The starting design was a 92-residue helical minibinder set against a DUF192 domain-containing protein from Mesoaciditogaceae. All structures and outcomes described here were computed, and none was measured in an experiment.

Target sequence: MSEKSREFFAEWLFDHKPEVVVINSIGMVEFFRIPFRISLKYIGNSYLFAVQIEKGERFELEIESDFNALCSDKYDAHTLLIVDSKSSIEIVEDYKV

Starting design: KKRFGLAVNFRELLGEGAAELLKEYRKDLIEYEKELEEEIEENPGEEAEALKQLANNVKRQIAFIEEIERKKEAGEKVSLEEIRKKVEAESN

The two are predicted to dock like this:
């Protein structure tokens, strides 16, 4: 599951131009707007999700190796969802609201 | 049907006058959870598993906010780390 989710993440980012990242976890909500770069790197037992603000701060979040990635064709193909047992990350292109 | 968490700095929510903002955020999360549960019923399978994880995370965020509200009403000291640990333990 995690390998397929990682592959889906990479494919989605290749085909899309994210404008917003929203991260939700217990007691934390972060909102990032371009310009930024995002990455998801395997670090041995988990993945490190990172948002690098251009000429600015870097936010990092460790994501469980069995995370799920989903893009719902029913609602909005412009949003990639990454979720594990603690956190959710929404990566959005064509953000209008 | 984009679903975003509100950009909220929880440390600011502990301040004077933030009670209404916290209440509004809690209300938004409750509505979001209901929409997720409806979507889960409509989409059985692997897609539903990711949505179930999201719904569980939203439930924990709601519980976190409720604990902050309880402590403030009781005049107790609010520690975000202690509340996070409590909510995580209860939602296993």
């Amino acid at each position: 599951m995690s390998e397929k989710s990682r592959e889906f993440f990479a494919e989605w980012l290749f085909d899309h131009k994210p404008e917003v990242v929203v991260i939700n976890s217990i007691g934390m909500v972060e909102f990032f707007r371009i310009p930024f770069r995002i990455s998801l790197k395997y670090i041995g037992n988990s993945y490190l999700f990172a948002v690098q603000i251009e000429k600015g701060e870097r936010f990092e979040l460790e994501i469980e190796s069995d995370f799920n990635a989903l893009c719902s064709d029913k609602y909005d193909a412009h949003t990639l969802l990454i979720v594990d047992s603690k956190s959710s990350i929404e990566i959005v292109e064509d953000y209008k609201v | 049907k984009k679903r975003f968490g509100l950009a909220v700095n929880f440390r600011e929510l502990l301040g004077e006058g933030a009670a209404e903002l916290l209440k509004e955020y809690r209300k938004d999360l409750i509505e979001y959870e209901k929409e997720l549960e409806e979507e889960i019923e409509e989409n059985p399978g692997e897609e539903a598993e990711a949505l179930k994880q999201l719904a569980n995370n939203v439930k924990r965020q709601i519980a976190f906010i409720e604990e902050i509200e309880r402590k403030k009403e009781a005049g107790e000291k609010v520690s975000l780390e202690e509340i996070r640990k409590k909510v995580e333990a209860e939602s296993n």

The binder's third helix lay across the target's strands, with E47, A50 and L51 against target L70, and L54 against target L81. Further along, N57 and R60 hydrogen-bonded to the backbone of the target's 84–87 loop, while Q61, F64, R84 and E88 surrounded target I26. Near the binder's N-terminus, F4 rested on target V22, V92 and Y95. Below, residues belong to the binder unless marked as the target's.

## Variant 1

L21K/Y32R/A50L/N57K sent computed binding sharply down from the starting design. The variant could not be placed reliably on the target. N57 had hydrogen-bonded to the backbone of target D84 and S87, which a long lysine might not reproduce, but any of the four mutations could have contributed.

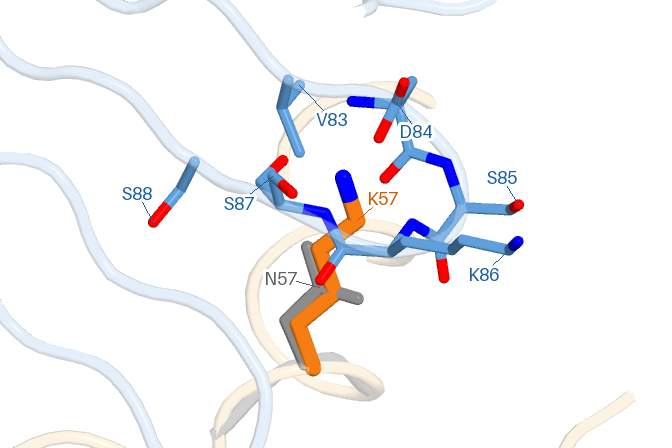
N57K laid onto the earlier pose beside target D84, K86 and S87, with the old side chain gray, the new one orange and target residues blue. These views use one predicted model apiece and draw its polar contacts as dashes; the text counts only contacts that most of the models share.

## Variant 2

F4L/L6I/Y32F/N57A was far inferior by the score, and its pose was uncertain. Leucine offered less surface than F4 to target V22, V92 and Y95, and alanine could not make the side-chain hydrogen bonds of N57. Either may have mattered more than the changes at L6 and Y32, which had only grazed the target.

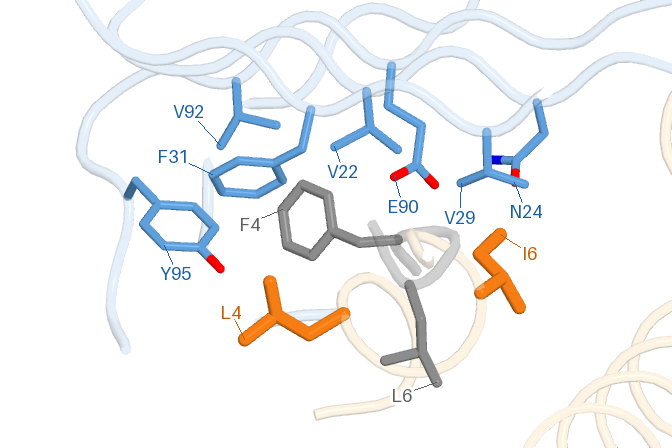
F4L and L6I near target V22, V29, V92 and Y95.

## Variant 3

With E47G/A50L/R60K, computed binding went down, and no dependable pose emerged. E47 and A50 had both touched target L70. Glycine removed one side chain and tends to weaken helices, while leucine may have crowded the other position.

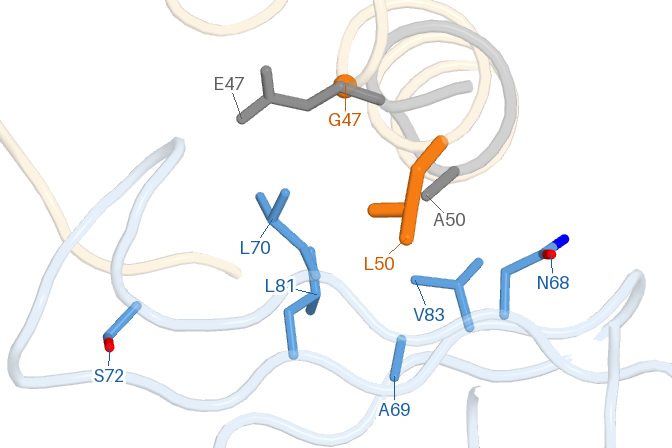
A50L and E47G near target N68, L70 and S72.

## Variant 4

F4Y/E39D/Q61M/R84K proved much inferior by the score. Its binding mode was unresolved, so only the former contacts offered clues. Q61 had hydrogen-bonded to target N24 and the backbone of target S25 and G27, a role methionine could not fill. The other mutations altered residues lying against target V22, Y75 and I26.

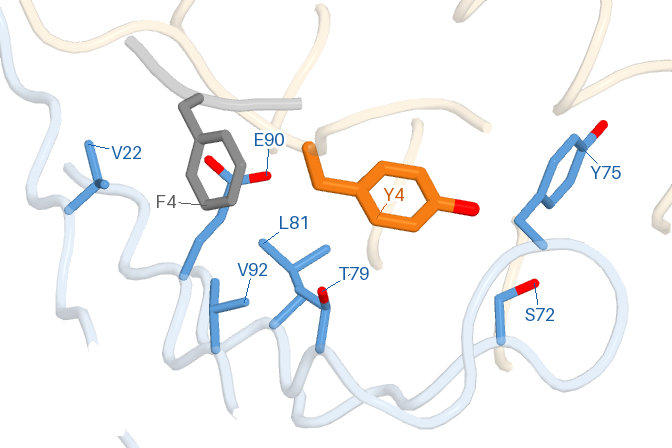
F4Y laid onto the earlier pose near target V22, E90 and V92.

## Variant 5

L6K/L54Y/R60K/E88F raised computed binding greatly and became the best design so far. Where L54 had touched only target L81, tyrosine also reached target V83 and S88 and hydrogen-bonded to target E90. Its ring and hydroxyl appeared to suit a greasy patch with a polar rim. F88 kept the contact with target I26 and added target K86, whereas K6 and K60 behaved much like their predecessors. Positions 54 and 88 were thus the likeliest contributors, though neither was isolated.

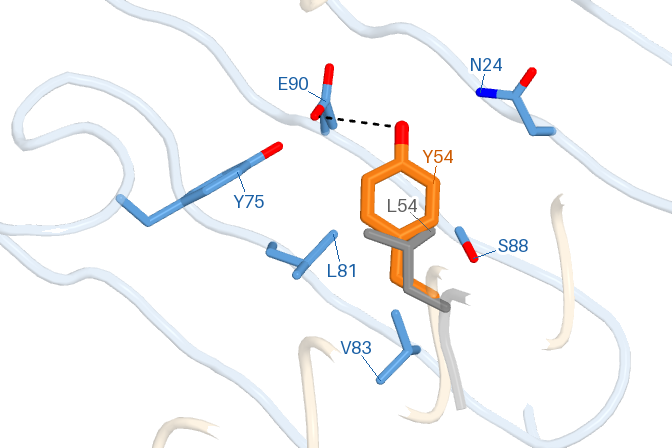
L54Y among target L81, V83, S88 and E90.

## Variant 6

L51N alone made the design far inferior by the score, leaving no trustworthy pose. L51 had nestled against target L70 and Y75. A polar amide between these largely nonpolar side chains would probably shed water without gaining good hydrogen-bond partners.

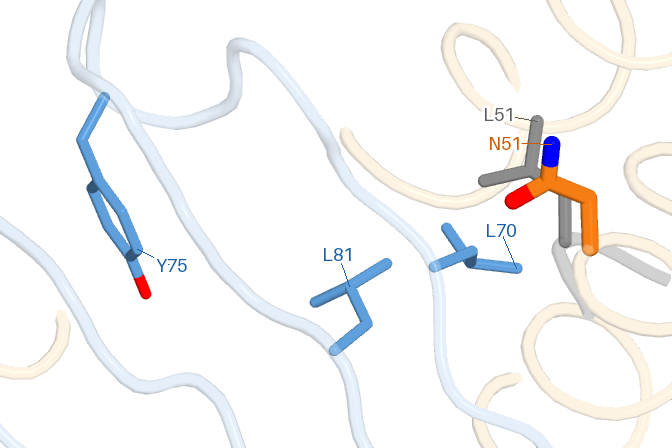
L51N beside target L70, Y75 and L81.

## Variant 7

Computed binding fell steeply with V8L/Y32R/K60R. L8 retained the backbone hydrogen bond to target V29 but lost the packing that valine had provided, and V87 lost contact with target I26. R32 formed a salt bridge with target E90, and R60 made the same contacts as lysine. These modest shifts did not fully explain so large a fall.

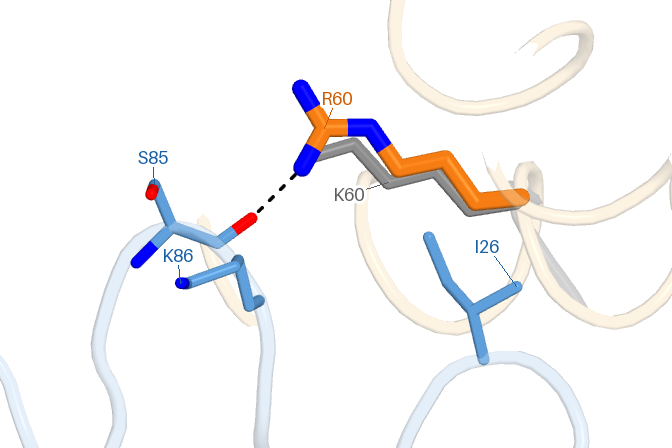
K60R beside target I26, S85 and K86.

## Variant 8

A7D/V8K/Y54L/K60Y was markedly inferior by the score and could not be docked with confidence. Returning to leucine at 54 removed the hydroxyl that had bonded to target E90. The variant also put charges beside target V29 and replaced the lysine that had reached the backbone of target S85, so several causes were plausible.

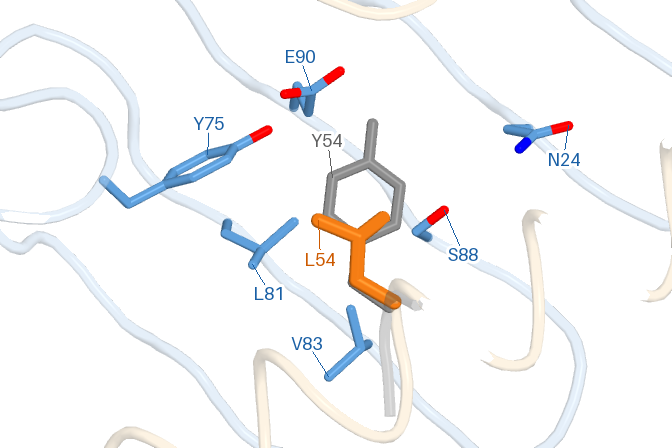
Y54L among target Y75, L81, S88 and E90.

## Variant 9

G5S/Y32R/A50V was superior by the score, and all three mutations were carried forward. V50 touched target N68 as well as L70, suggesting that a small increase in bulk filled available space. R32 again paired with target E90, while S5 only brushed the target. Y32R had also appeared in two inferior variants, a reminder that a combined result says little about each member.

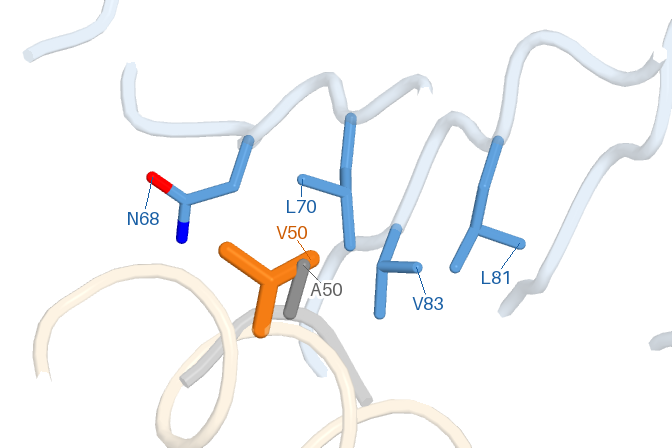
A50V near target N68, L70 and V83.

## Variant 10

K6N/E39D/Q53S/Y54F brought a large drop in computed binding, with no settled pose. Phenylalanine kept the ring at 54 but lacked the hydroxyl for target E90. Serine was probably too short to replace Q53 against target N68 and V83, and aspartate shortened the side chain facing target Y75.

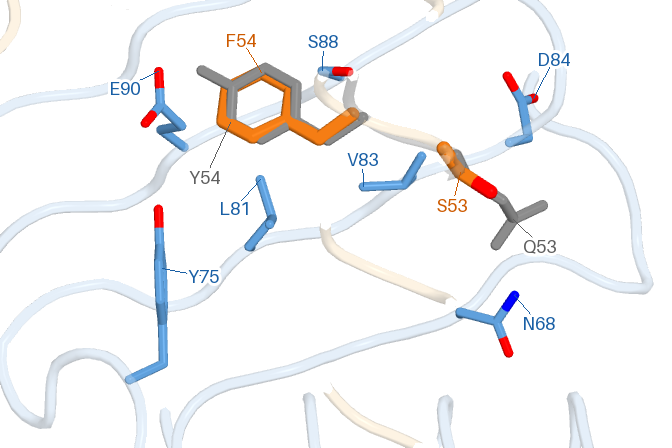
Y54F and Q53S near target N68, V83 and E90.

## Variant 11

R3Q/F88L/N92H ranked as inferior by the score. R3 had formed a salt bridge with target D76 and a hydrogen bond with target T79; neutral glutamine made neither and lay against target Y95. L88 preserved the contacts with target I26 and K86, and H92 scarcely met the target, making the lost charge pair the most visible explanation.

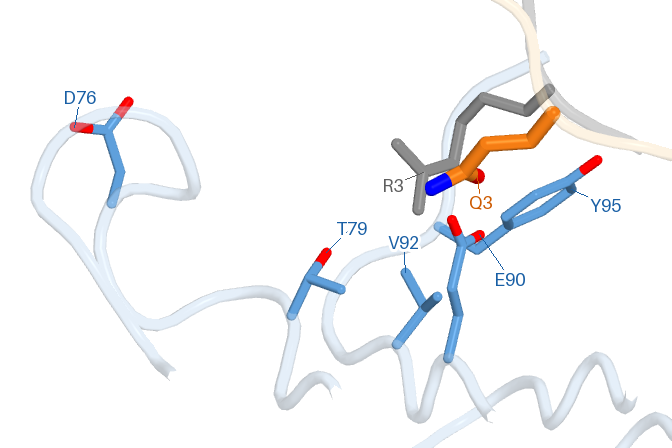
R3Q near target D76, T79 and Y95.

## Variant 12

R32Y left computed binding essentially unchanged, and arginine was retained. Tyrosine exchanged the salt bridge with target E90 for hydrogen bonds to target Y75 and E90. A positive charge therefore seemed dispensable here when another polar group could reach the same site.

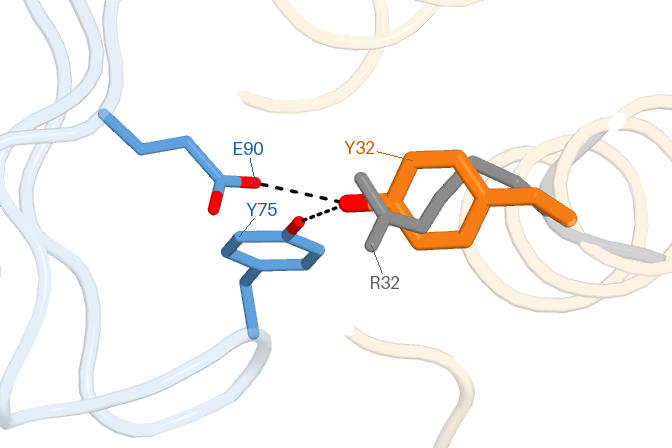
R32Y beside target Y75 and E90.

## Variant 13

Under V8Y/L51K/F88D, computed binding went down substantially. Y8 lost the backbone hydrogen bond to target V29, although F10 gained one. K51 held on to target L70 but not Y75, and D88 barely reached target I26. Charged groups had replaced two hydrophobic contacts, and the result agreed with the earlier sensitivity of position 51 to polarity.

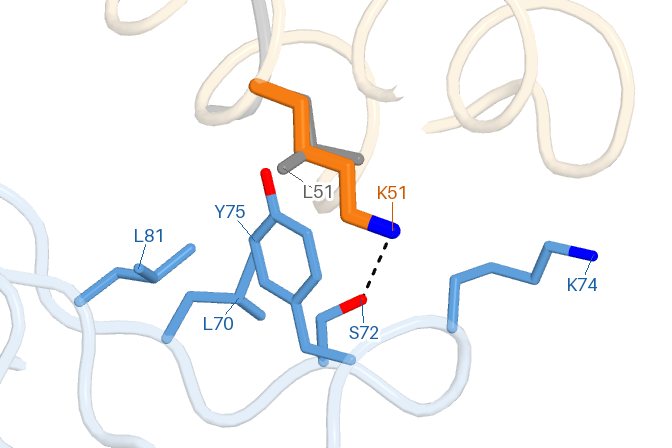
L51K near target L70, K74 and Y75.

## Variant 14

S5R/V8F/K60E was decidedly inferior by the score. R5 remained peripheral, but F8, like tyrosine before it, gave up the backbone bond and packing with target V29. E60 still lay against target I26, yet its carboxylate could not donate a hydrogen bond to the backbone of target S85. The salt bridge from R3 to target D76 also disappeared.

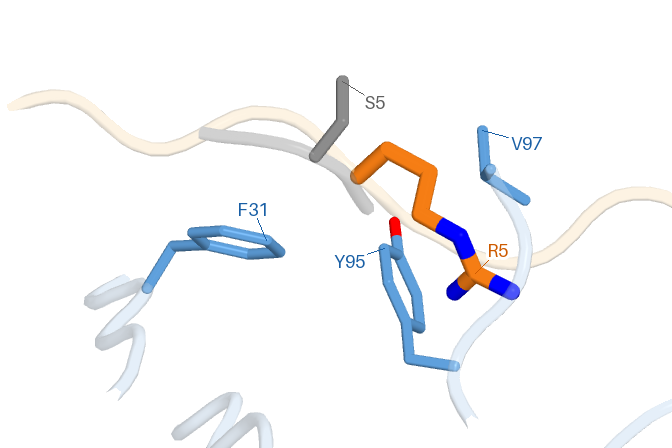
S5R near target F31, Y95 and V97.

## Variant 15

E47I/F64Q/V87F lowered computed binding by a wide margin. I47 kept the contact with target L70 but lost the hydrogen bond to target S72. Q64 traded packing on target G27 for a bond to its backbone, and F87, despite its size, touched target I26 less than valine had. The hydrophobic cover over target I26 may have loosened, and V8 also lost its hold on target V29.

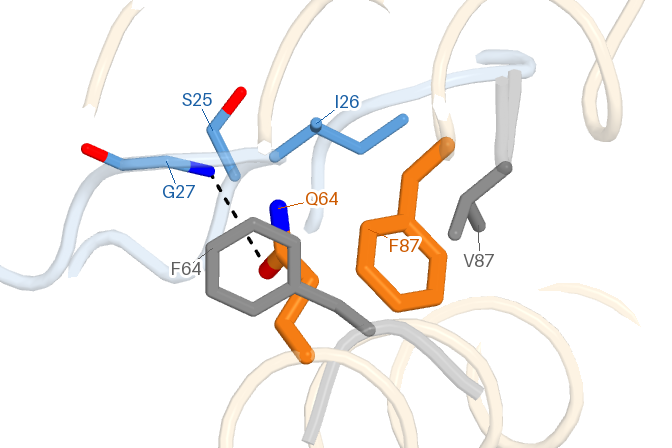
F64Q and V87F around target S25, I26 and G27.

## Variant 16

With E39L, computed binding went up, and this variant became the best design so far. Glutamate had touched target Y75, whereas leucine packed against both target K74 and Y75. A nonpolar side chain probably suited the aromatic ring and the lysine's hydrocarbon stem better than a carboxylate did. Smaller rearrangements included a new hydrogen bond from R32 to target Y75.

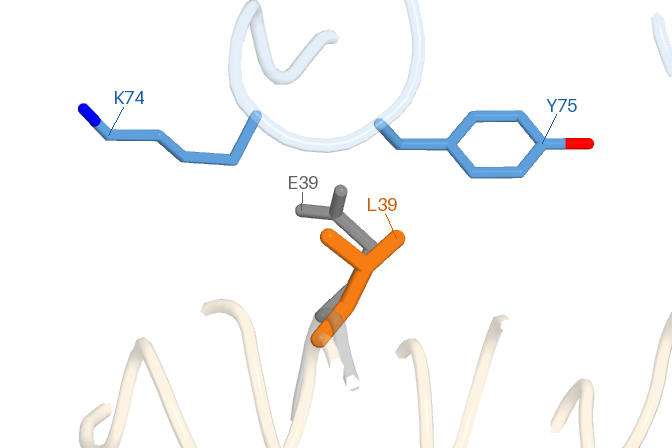
E39L beside target K74 and Y75.

## Variant 17

I65A was far inferior by the score. Neither isoleucine nor alanine made a lasting contact with the target, so the effect was presumably indirect. I65 may have supported the binder's own helical packing. Far away in the sequence, F4 shifted off target V22 and E90 and onto target V29.

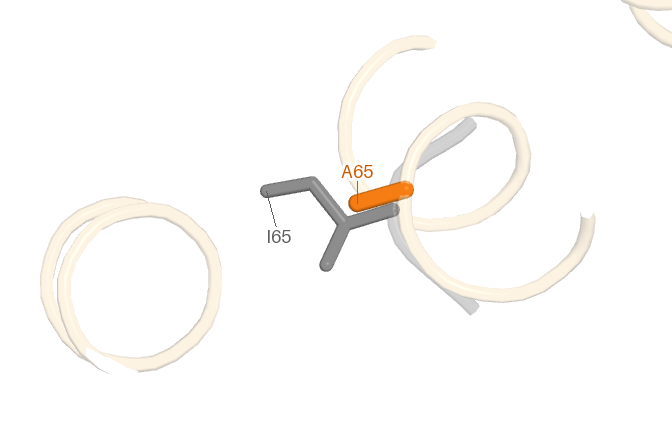
I65A, with no target residue close enough to be drawn.

## Variant 18

L39D/E47G/N57Q/K60R reduced computed binding. D39 lost the contact with target K74, and G47 lost the hydrogen bond to target S72 and most of its contact with target L70. Q57 preserved and extended the bonds to the target's 84–88 segment, while R60 matched lysine. The losses at 39 and 47 were the more apparent causes, though neither was separated from the rest.

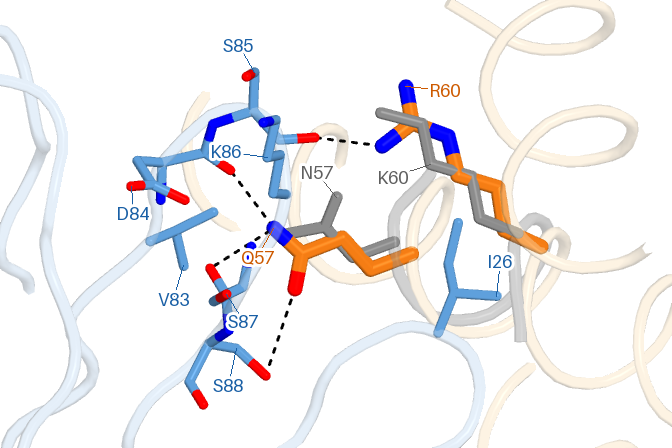
N57Q and K60R near target I26, D84, S85, S87 and S88.

## The final design and the target's preferences

Variant 16 was the best design overall, carrying G5S/L6K/Y32R/E39L/A50V/L54Y/R60K/E88F. It was far superior to the start by the score, and its interface was predicted with confidence.

Final design: KKRFSKAVNFRELLGEGAAELLKEYRKDLIEREKELEELIEENPGEEAEVLKQYANNVKKQIAFIEEIERKKEAGEKVSLEEIRKKVFAESN

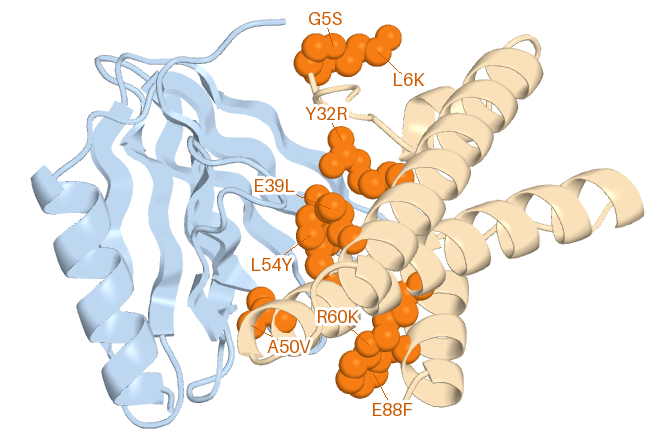
The final complex, with the target pale blue, the binder pale orange and side chains that differ from the start shown as orange spheres.

The predictions favored hydrophobic cover for target L70, K74 and Y75, with single mutations supporting leucine at both 39 and 51. Combined mutations suggested a compact valine at 50, tyrosine at 54 to span target L81 and E90, and nonpolar F64, V87 and F88 around target I26. Leucine at 50 appeared only in inferior variants.

Around these patches, the favored designs had polar partners: R3 for target D76, E47 for target S72, and hydrogen-bond donors at 53, 57, 60 and 61 for target N68 and the exposed loop backbones. Either arginine or tyrosine served at 32, facing target E90. Near the N-terminus, F4 packed on target V22 and V8 paired with the backbone of target V29.

The predictions argued most directly against a polar residue at 51 and against trimming I65, even though it lay outside the interface. Less certainly, they disfavored larger residues at 8, aspartate at 39 or 88, glycine at 47, and loss of the hydroxyl at 54.